Nanobody substitutions against a transposase zinc-ribbon protein

The surface that the binder covers brings together the target's N-terminal strand, a loop with its flanking helices, and a helical patch near the C-terminus. The target is a transposase zinc-ribbon domain-containing protein from the Bacteroidota/Chlorobiota group, and the binder is a nanobody (VHH) of 117 residues.

Target sequence: MADIKVDYEDLVLNLRKRFKDEETCLKFLADLKWKDGFVCKKCGHTNYCKGKTPYSRRCTRCKKEESATANTAFHRCKIPMIQAFEMALLVCKLPGYSSYQISKKMNIRQMTCYNFQKKVQLCMTDPEKEPVLAALSQI

Starting nanobody: QLQLVESGGGLVQAGGSMRLSCAASGFTNINAMGWHRQAPGKQRELVAKIIGGMAIYDDSVKGRFTISRDNTKNTVYLQMNSLKVEDTAVYYCAAITLVDDEHYTYWGQGTQVTVSS

In silico complex, binder last:
């Protein structure tokens, strides 16, 4: 017996309550990435200072910088962060939509949806990148 | 006829382990499968869900429960370790399908899990 369907409109409403702009998206990613503390990916040092871009961190030993989006599906993303979060949620919570259906729902060019959908799907099975998508899918 | 059949429930001592299984039959396509539970006097809540190989867990079961899916058998499993009395509930299998741009959730009949102290 079919019961409660998962609704796109409810997904968007919940997303918009939590994420108002790019800053809130970057803060979410940074808080999650470094919830257990900073460890430099190059040298292992644990002290950091503010990097050049918002919510980035710079190792005080080797000076390596890491952005909040690095090593996530959102790295070097070509679409606005809010839309990227929405599309990632669509892919993870409302599985089975084609890039054409996503394009129609979000009013974004189909090729852009196709490319980002594939990127998210790859990240879903990548042990380093999957936890961010799982955490985002629980809001 | 679309069917979800749970098995593996029963009585277990706190700290013990149990494995639930759910076999789906009659479905042409299943986009996600998962487990929900309902304790007496509470609402049904998500326990774990698996989508495209990605597992999502409720915070109360992270690190103790593991969901897995055998797509060749359309079967989902829930390995439950380090069980606590508060895990006592009826556990329901769920399957999510996409039909005509709409997502539908199908439910099994449920299997009782009782954790005794």
């Amino acid at each position: 017996m079919a019961d409660i369907k998962v609704d796109y409109e409810d997904l968007v409403l919940n997303l918009r309550k939590r994420f108002k702009d790019e800053e809130t998206c970057l803060k979410f990613l940074a808080d999650l990435k470094w919830k257990d503390g900073f460890v430099c990916k190059k040298c292992g040092h644990t002290n950091y200072c503010k990097g050049k871009t918002p919510y980035s961190r710079r190792c005080t030993r080797c000076k390596k910088e890491e952005s909040a989006t690095a090593n996530t599906a959102f790295h070097r993303c070509k679409i606005p962060m809010i839309q990227a979060f929405e599309m990632a949620l669509l892919v993870c919570k409302l599985p089975g939509y084609s890039s054409y259906q996503i394009s129609k729902k979000m009013n974004i060019r189909q090729m852009t949806c196709y490319n980002f959908q594939k990127k998210v799907q790859l990240c879903m099975t990548d042990p380093e990148k999957e936890p961010v998508l799982a955490a985002l899918s629980q809001i | 006829q679309l069917q979800l059949v749970e098995s593996g429930g029963g009585l277990v001592q706190a700290g013990g382990s149990m494995r639930l299984s759910c076999a789906a039959s009659g479905f042409t396509n299943i986009n996600a499968m998962g487990w929900h539970r309902q304790a007496p006097g509470k609402q049904r809540e998500l326990v774990a869900k698996i989508i495209g190989g990605m597992a999502i867990y409720d915070d109360s079961v992270k690190g103790r429960f593991t969901i897995s899916r055998d797509n060749t058998k359309n079967t989902v499993y829930l390995q439950m370790n380090s069980l606590k009395v508060e895990d006592t509930a009826v556990y329901y299998c769920a399957a999510i399908t996409l039909v005509d741009d709409e997502h539908y959730t199908y439910w099994g009949q449920g299997t009782q899990v009782t954790v005794s102290s």

All structures here are predicted, and every verdict on binding is computed from them rather than measured. Numbering is sequential along each chain and follows no antibody scheme. Target residues are marked as such, and all others belong to the nanobody. Each trial makes one substitution in the running best, which at first is the starting design.

1. What does His103Trp do in CDR3? It is predicted to impair binding severely. His103 rests against target Leu94 and Tyr97 and hydrogen-bonds to the backbone of target Pro95. With tryptophan, the nanobody cannot be placed reliably on the target. The larger ring probably does not fit where histidine combines close packing with a polar bond.

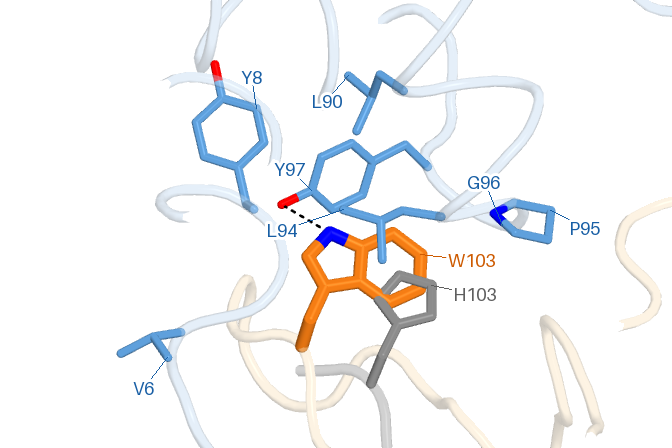
His103Trp near target Leu94, Pro95 and Tyr97, with the old side chain gray, the new one orange and target residues blue. In every panel, a dashed line is a polar contact in that particular model; the description keeps to bonds found in a majority of the models.

2. How does Thr105Ile, further along CDR3, fare? It ranks better and becomes the running best. Both residues make a backbone-to-backbone hydrogen bond with target Asp3, so the contacts do not explain the gain. One possibility is that a branched, fully nonpolar side chain suits this place beside the target's strand.

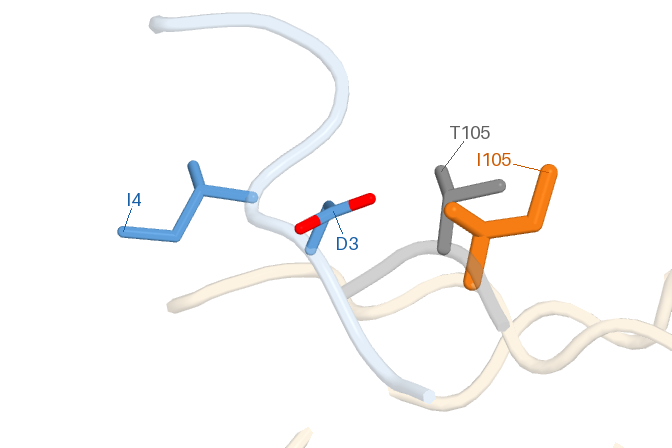
Thr105Ile beside target Asp3 and Ile4.

3. What follows from Ile96Trp, near the start of CDR3? The variant is expected to be a much weaker binder. Ile96 lies against target Lys5, whereas the tryptophan version has no dependable binding arrangement. A bulky double ring may crowd the target or distort CDR3.

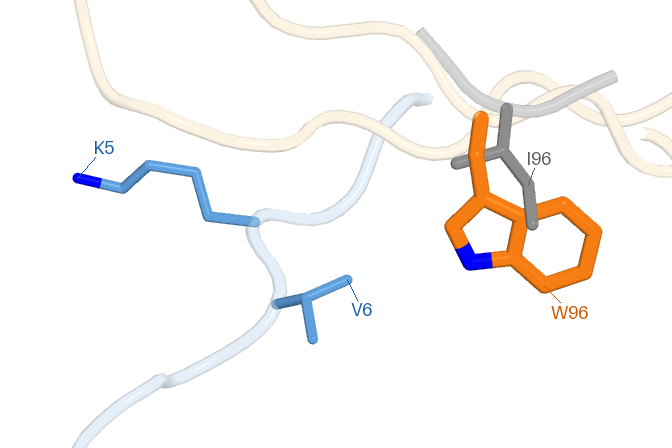
Ile96Trp with target Lys5 and Val6.

4. Does Tyr104Ala in CDR3 make a difference? Predicted binding is essentially unchanged, and Tyr104 stays. The tyrosine touches target Ala2 and Ile4, while alanine has no lasting contact. Ile105 also loses its backbone bond to target Asp3 and Tyr106 leaves target Ala2, while framework Trp107 meets target Met1. The target's N-terminus seems able to trade contacts at little cost.

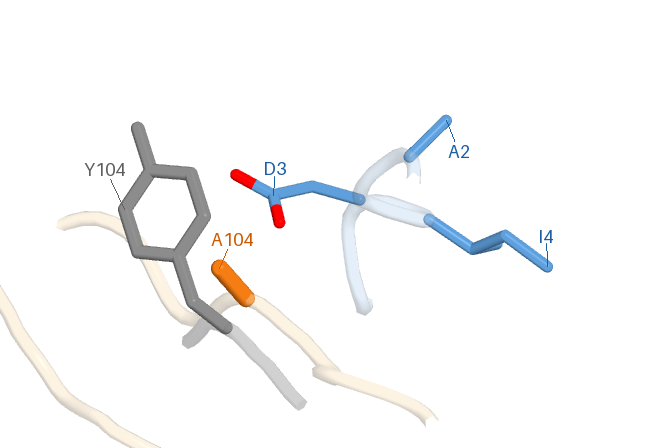
Tyr104Ala alongside target Ala2, Asp3 and Ile4.

5. What is the effect of Leu98Pro in CDR3? Predicted binding is sharply reduced. Leu98 covers Gly96 and Tyr97 in the target's loop, and with proline no trustworthy complex emerges. Proline has less reach, lacks a backbone NH and restricts the chain, so lost packing or a reshaped CDR3 could be responsible.

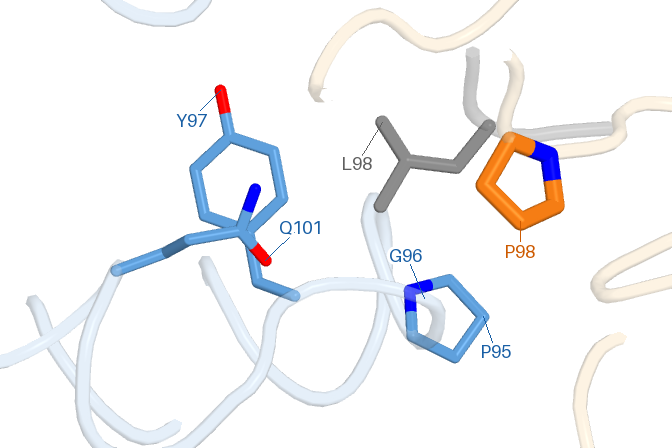
Leu98Pro next to target Pro95, Gly96 and Tyr97.

6. How does His103Met compare with the running best? It ranks far worse. Here His103 contacts target Leu94 and Tyr97 and hydrogen-bonds to the target backbone at Lys5, Leu94 and Pro95. The methionine variant finds no convincing position on the target. Since both a flexible chain and a larger ring fall short, the site likely depends on histidine's compact shape and hydrogen-bonding nitrogens.

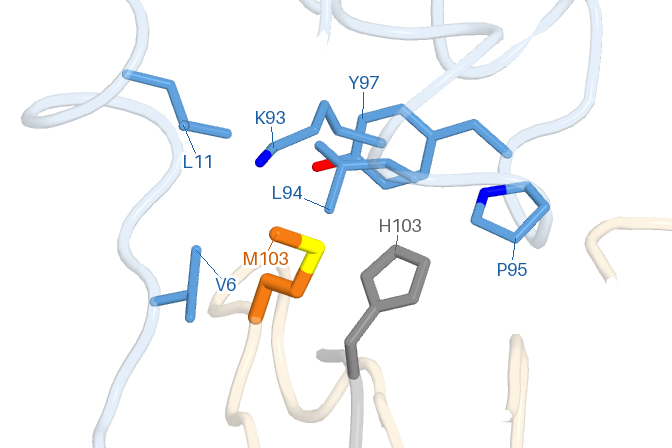
His103Met among target Val6, Leu94, Pro95 and Tyr97.

7. What happens with Ile56Val in CDR2? It is predicted to improve binding and is carried forward. Ile56 touches target Gln138, while the shorter valine meets both target Ala134 and Gln138, and Lys49 gains a hydrogen bond to the backbone of target Ser137. Elsewhere, Met54 loses target Cys92, Ile105 loses its bond to target Asp3, and Tyr106 shifts from target Ala2 to Asp3. Trimming one carbon may let CDR2 settle closer to the C-terminal helix.

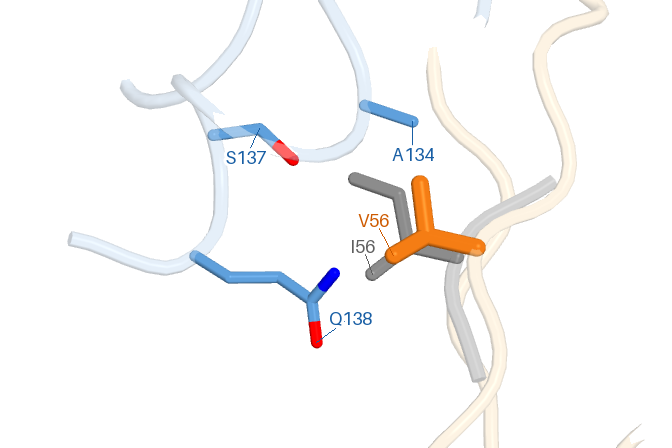
Ile56Val facing target Ala134, Ser137 and Gln138.

8. Where does Asn31Leu, in CDR1, rank? It comes out about level, so Asn31 remains. Asparagine touches target Pro95, and leucine extends that contact to target Gly96, while Lys49 is no longer close to the like-charged target Lys93. These seemingly helpful changes bring no clear gain, suggesting that position 31 has little need for a nonpolar side chain.

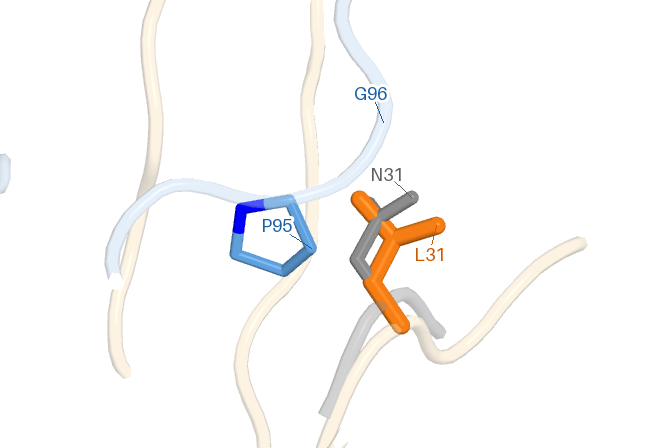
Asn31Leu by target Pro95 and Gly96.

9. What does Met54Gln do in CDR2? It gives a far poorer predicted binder. Met54 nestles among target Met124, Glu130, Leu133 and Ala134, whereas glutamine touches only target Thr125. The interface rearranges: Val56 loses target Ala134, Lys49 switches its hydrogen bond from the backbone of target Ser137 to that of target Cys92, Ala32 meets target Pro95, and Lys62 forms a salt bridge with target Glu130. A polar amide probably suits this largely hydrophobic patch badly, and the new contacts do not appear to compensate.

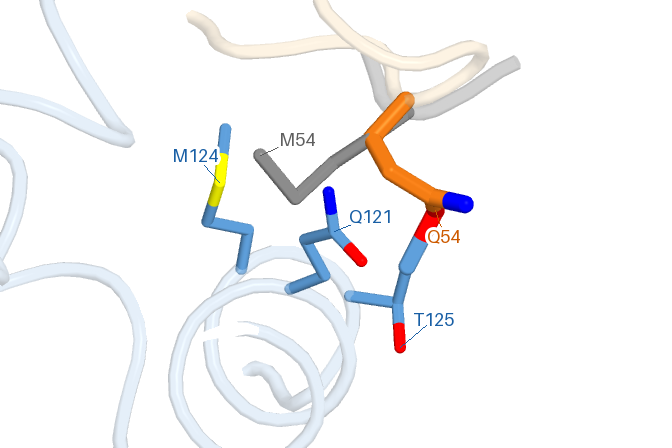
Met54Gln, with the old binder laid onto the new pose, near target Gln121, Met124 and Thr125.

10. How does Ile96Leu turn out? The variant is expected to be a stronger binder and becomes the running best. By this stage Ile96 has no consistent contact with the target, while leucine reaches target Pro95. The two side chains are the same size but branch at different points, so leucine plausibly offers a better shape without the bulk of tryptophan.

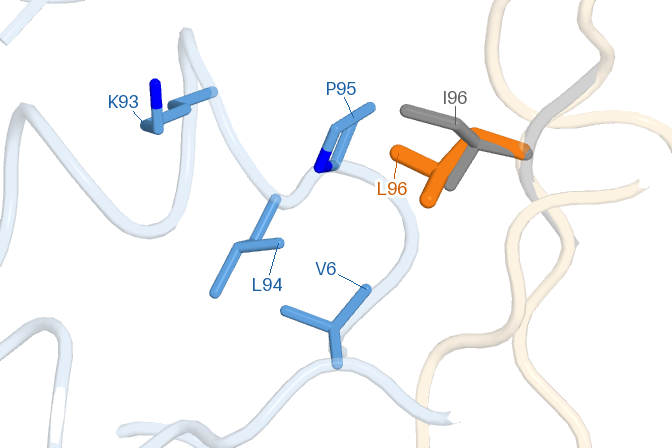
Ile96Leu near target Val6, Leu94 and Pro95.

11. What comes of Ile105Glu? Predicted binding is reduced. Ile105 now shares a backbone hydrogen bond with target Ile4 and leans on target Val6. Glutamate keeps the bond but loses the side-chain contact, and the separation of Lys49 from target Lys93 does not offset this. With isoleucine ahead of both threonine and glutamate, the position appears to prefer a nonpolar residue.

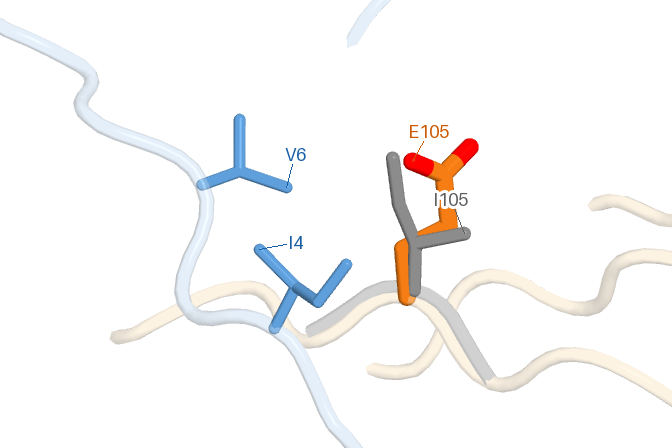
Ile105Glu beside target Ile4 and Val6.

12. How does the design respond to Lys49Val in CDR2? It ranks worse. Lys49 sits near the positive charge of target Lys93, but it also touches target Ser137 and hydrogen-bonds to its backbone. Valine makes no persistent contact, although Met54 regains target Cys92. The lysine's reach and hydrogen bond seem to be worth more than relief from charge repulsion.

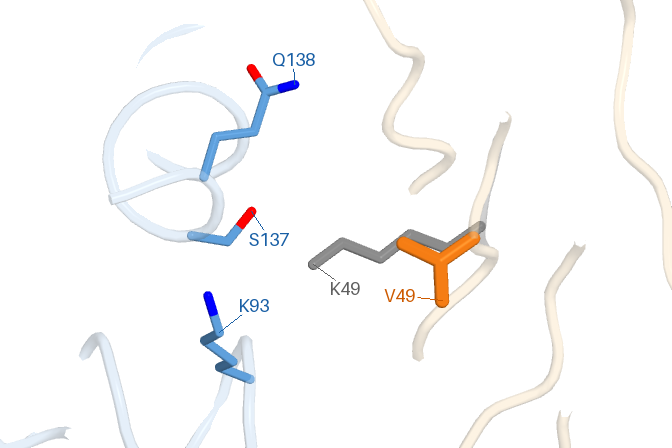
Lys49Val with target Lys93, Ser137 and Gln138.

13. Does Tyr106Gln, at the end of CDR3, shift the ranking? Predicted binding is about the same, and Tyr106 is kept. Tyrosine contacts target Met1 and Asp3. Glutamine retains only the latter, and framework Leu4 also parts from target Met1. Contacts at the very tip of the target chain apparently contribute little.

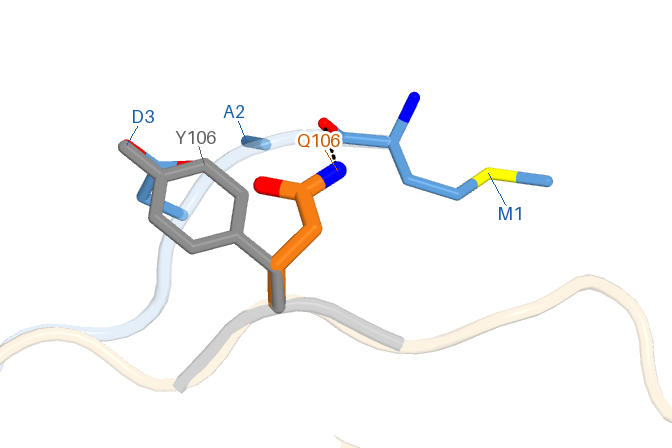
Tyr106Gln near target Met1, Ala2 and Asp3.

14. What is the result of Asp58Glu in CDR2? It is neither a better nor a poorer predicted binder to any clear degree, so Asp58 stays. Aspartate only grazes target Gln138, and glutamate has no regular partner on the target. Across the interface, Asp101 loses its hydrogen bond to target Gln101. Position 58 seems peripheral enough to accept either acid.

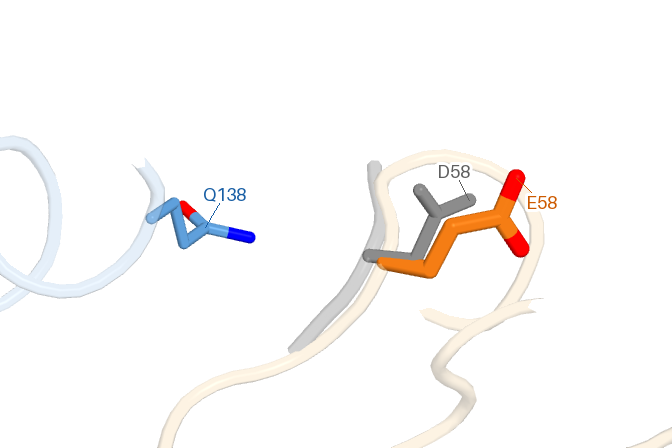
Asp58Glu next to target Gln138.

15. How does Asp101Glu in CDR3 fare? It leaves predicted binding roughly unchanged and is not adopted. Asp101 has a backbone hydrogen bond with target Tyr97, a hydrogen bond to target Gln101 and a salt bridge with target Lys105. Glutamate keeps the first, simply rests against target Gln101 and loses the bridge. Those side-chain bonds may add little, as is common where water competes for polar groups.

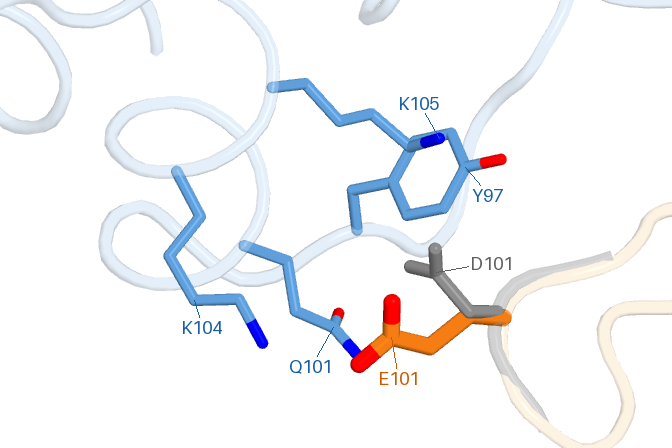
Asp101Glu among target Tyr97, Gln101 and Lys105.

The best design overall comes from trial 10 and carries Ile56Val, Ile96Leu and Thr105Ile. It is a far better predicted binder than the start, and its interface is modelled with confidence.

Final nanobody: QLQLVESGGGLVQAGGSMRLSCAASGFTNINAMGWHRQAPGKQRELVAKIIGGMAVYDDSVKGRFTISRDNTKNTVYLQMNSLKVEDTAVYYCAALTLVDDEHYIYWGQGTQVTVSS

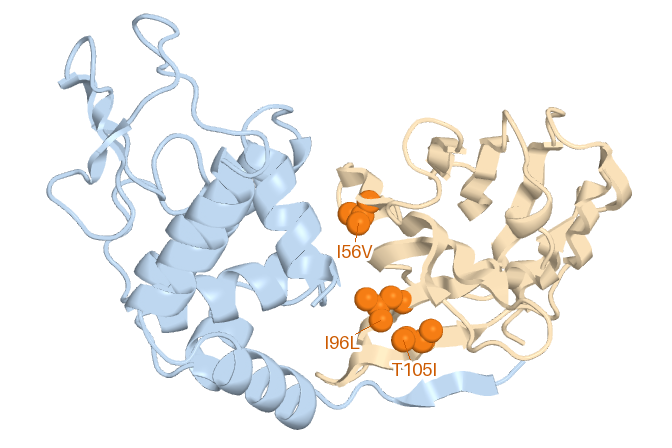
The whole final complex, with the target pale blue, the binder pale orange and the side chains of Val56, Leu96 and Ile105 as orange spheres.

What does this target want from a binder? At the target's loop from Leu94 to Tyr97, the predictions favor a closely fitted CDR3: histidine at 103 for packing and hydrogen bonds, with leucines at 96 and 98 for nonpolar contact. Along the target's N-terminal strand, they favor backbone pairing and a nonpolar isoleucine at 105. At the C-terminal helices, they favor hydrophobic methionine at 54, compact valine at 56 and a lysine at 49 that can reach target Ser137.

Positions 31, 58, 101, 104 and 106 each tolerate the one alternative tried. The predictions weigh most heavily against tryptophan at 96, proline at 98, tryptophan or methionine at 103 and glutamine at 54, and they also disfavor glutamate at 105 and valine at 49.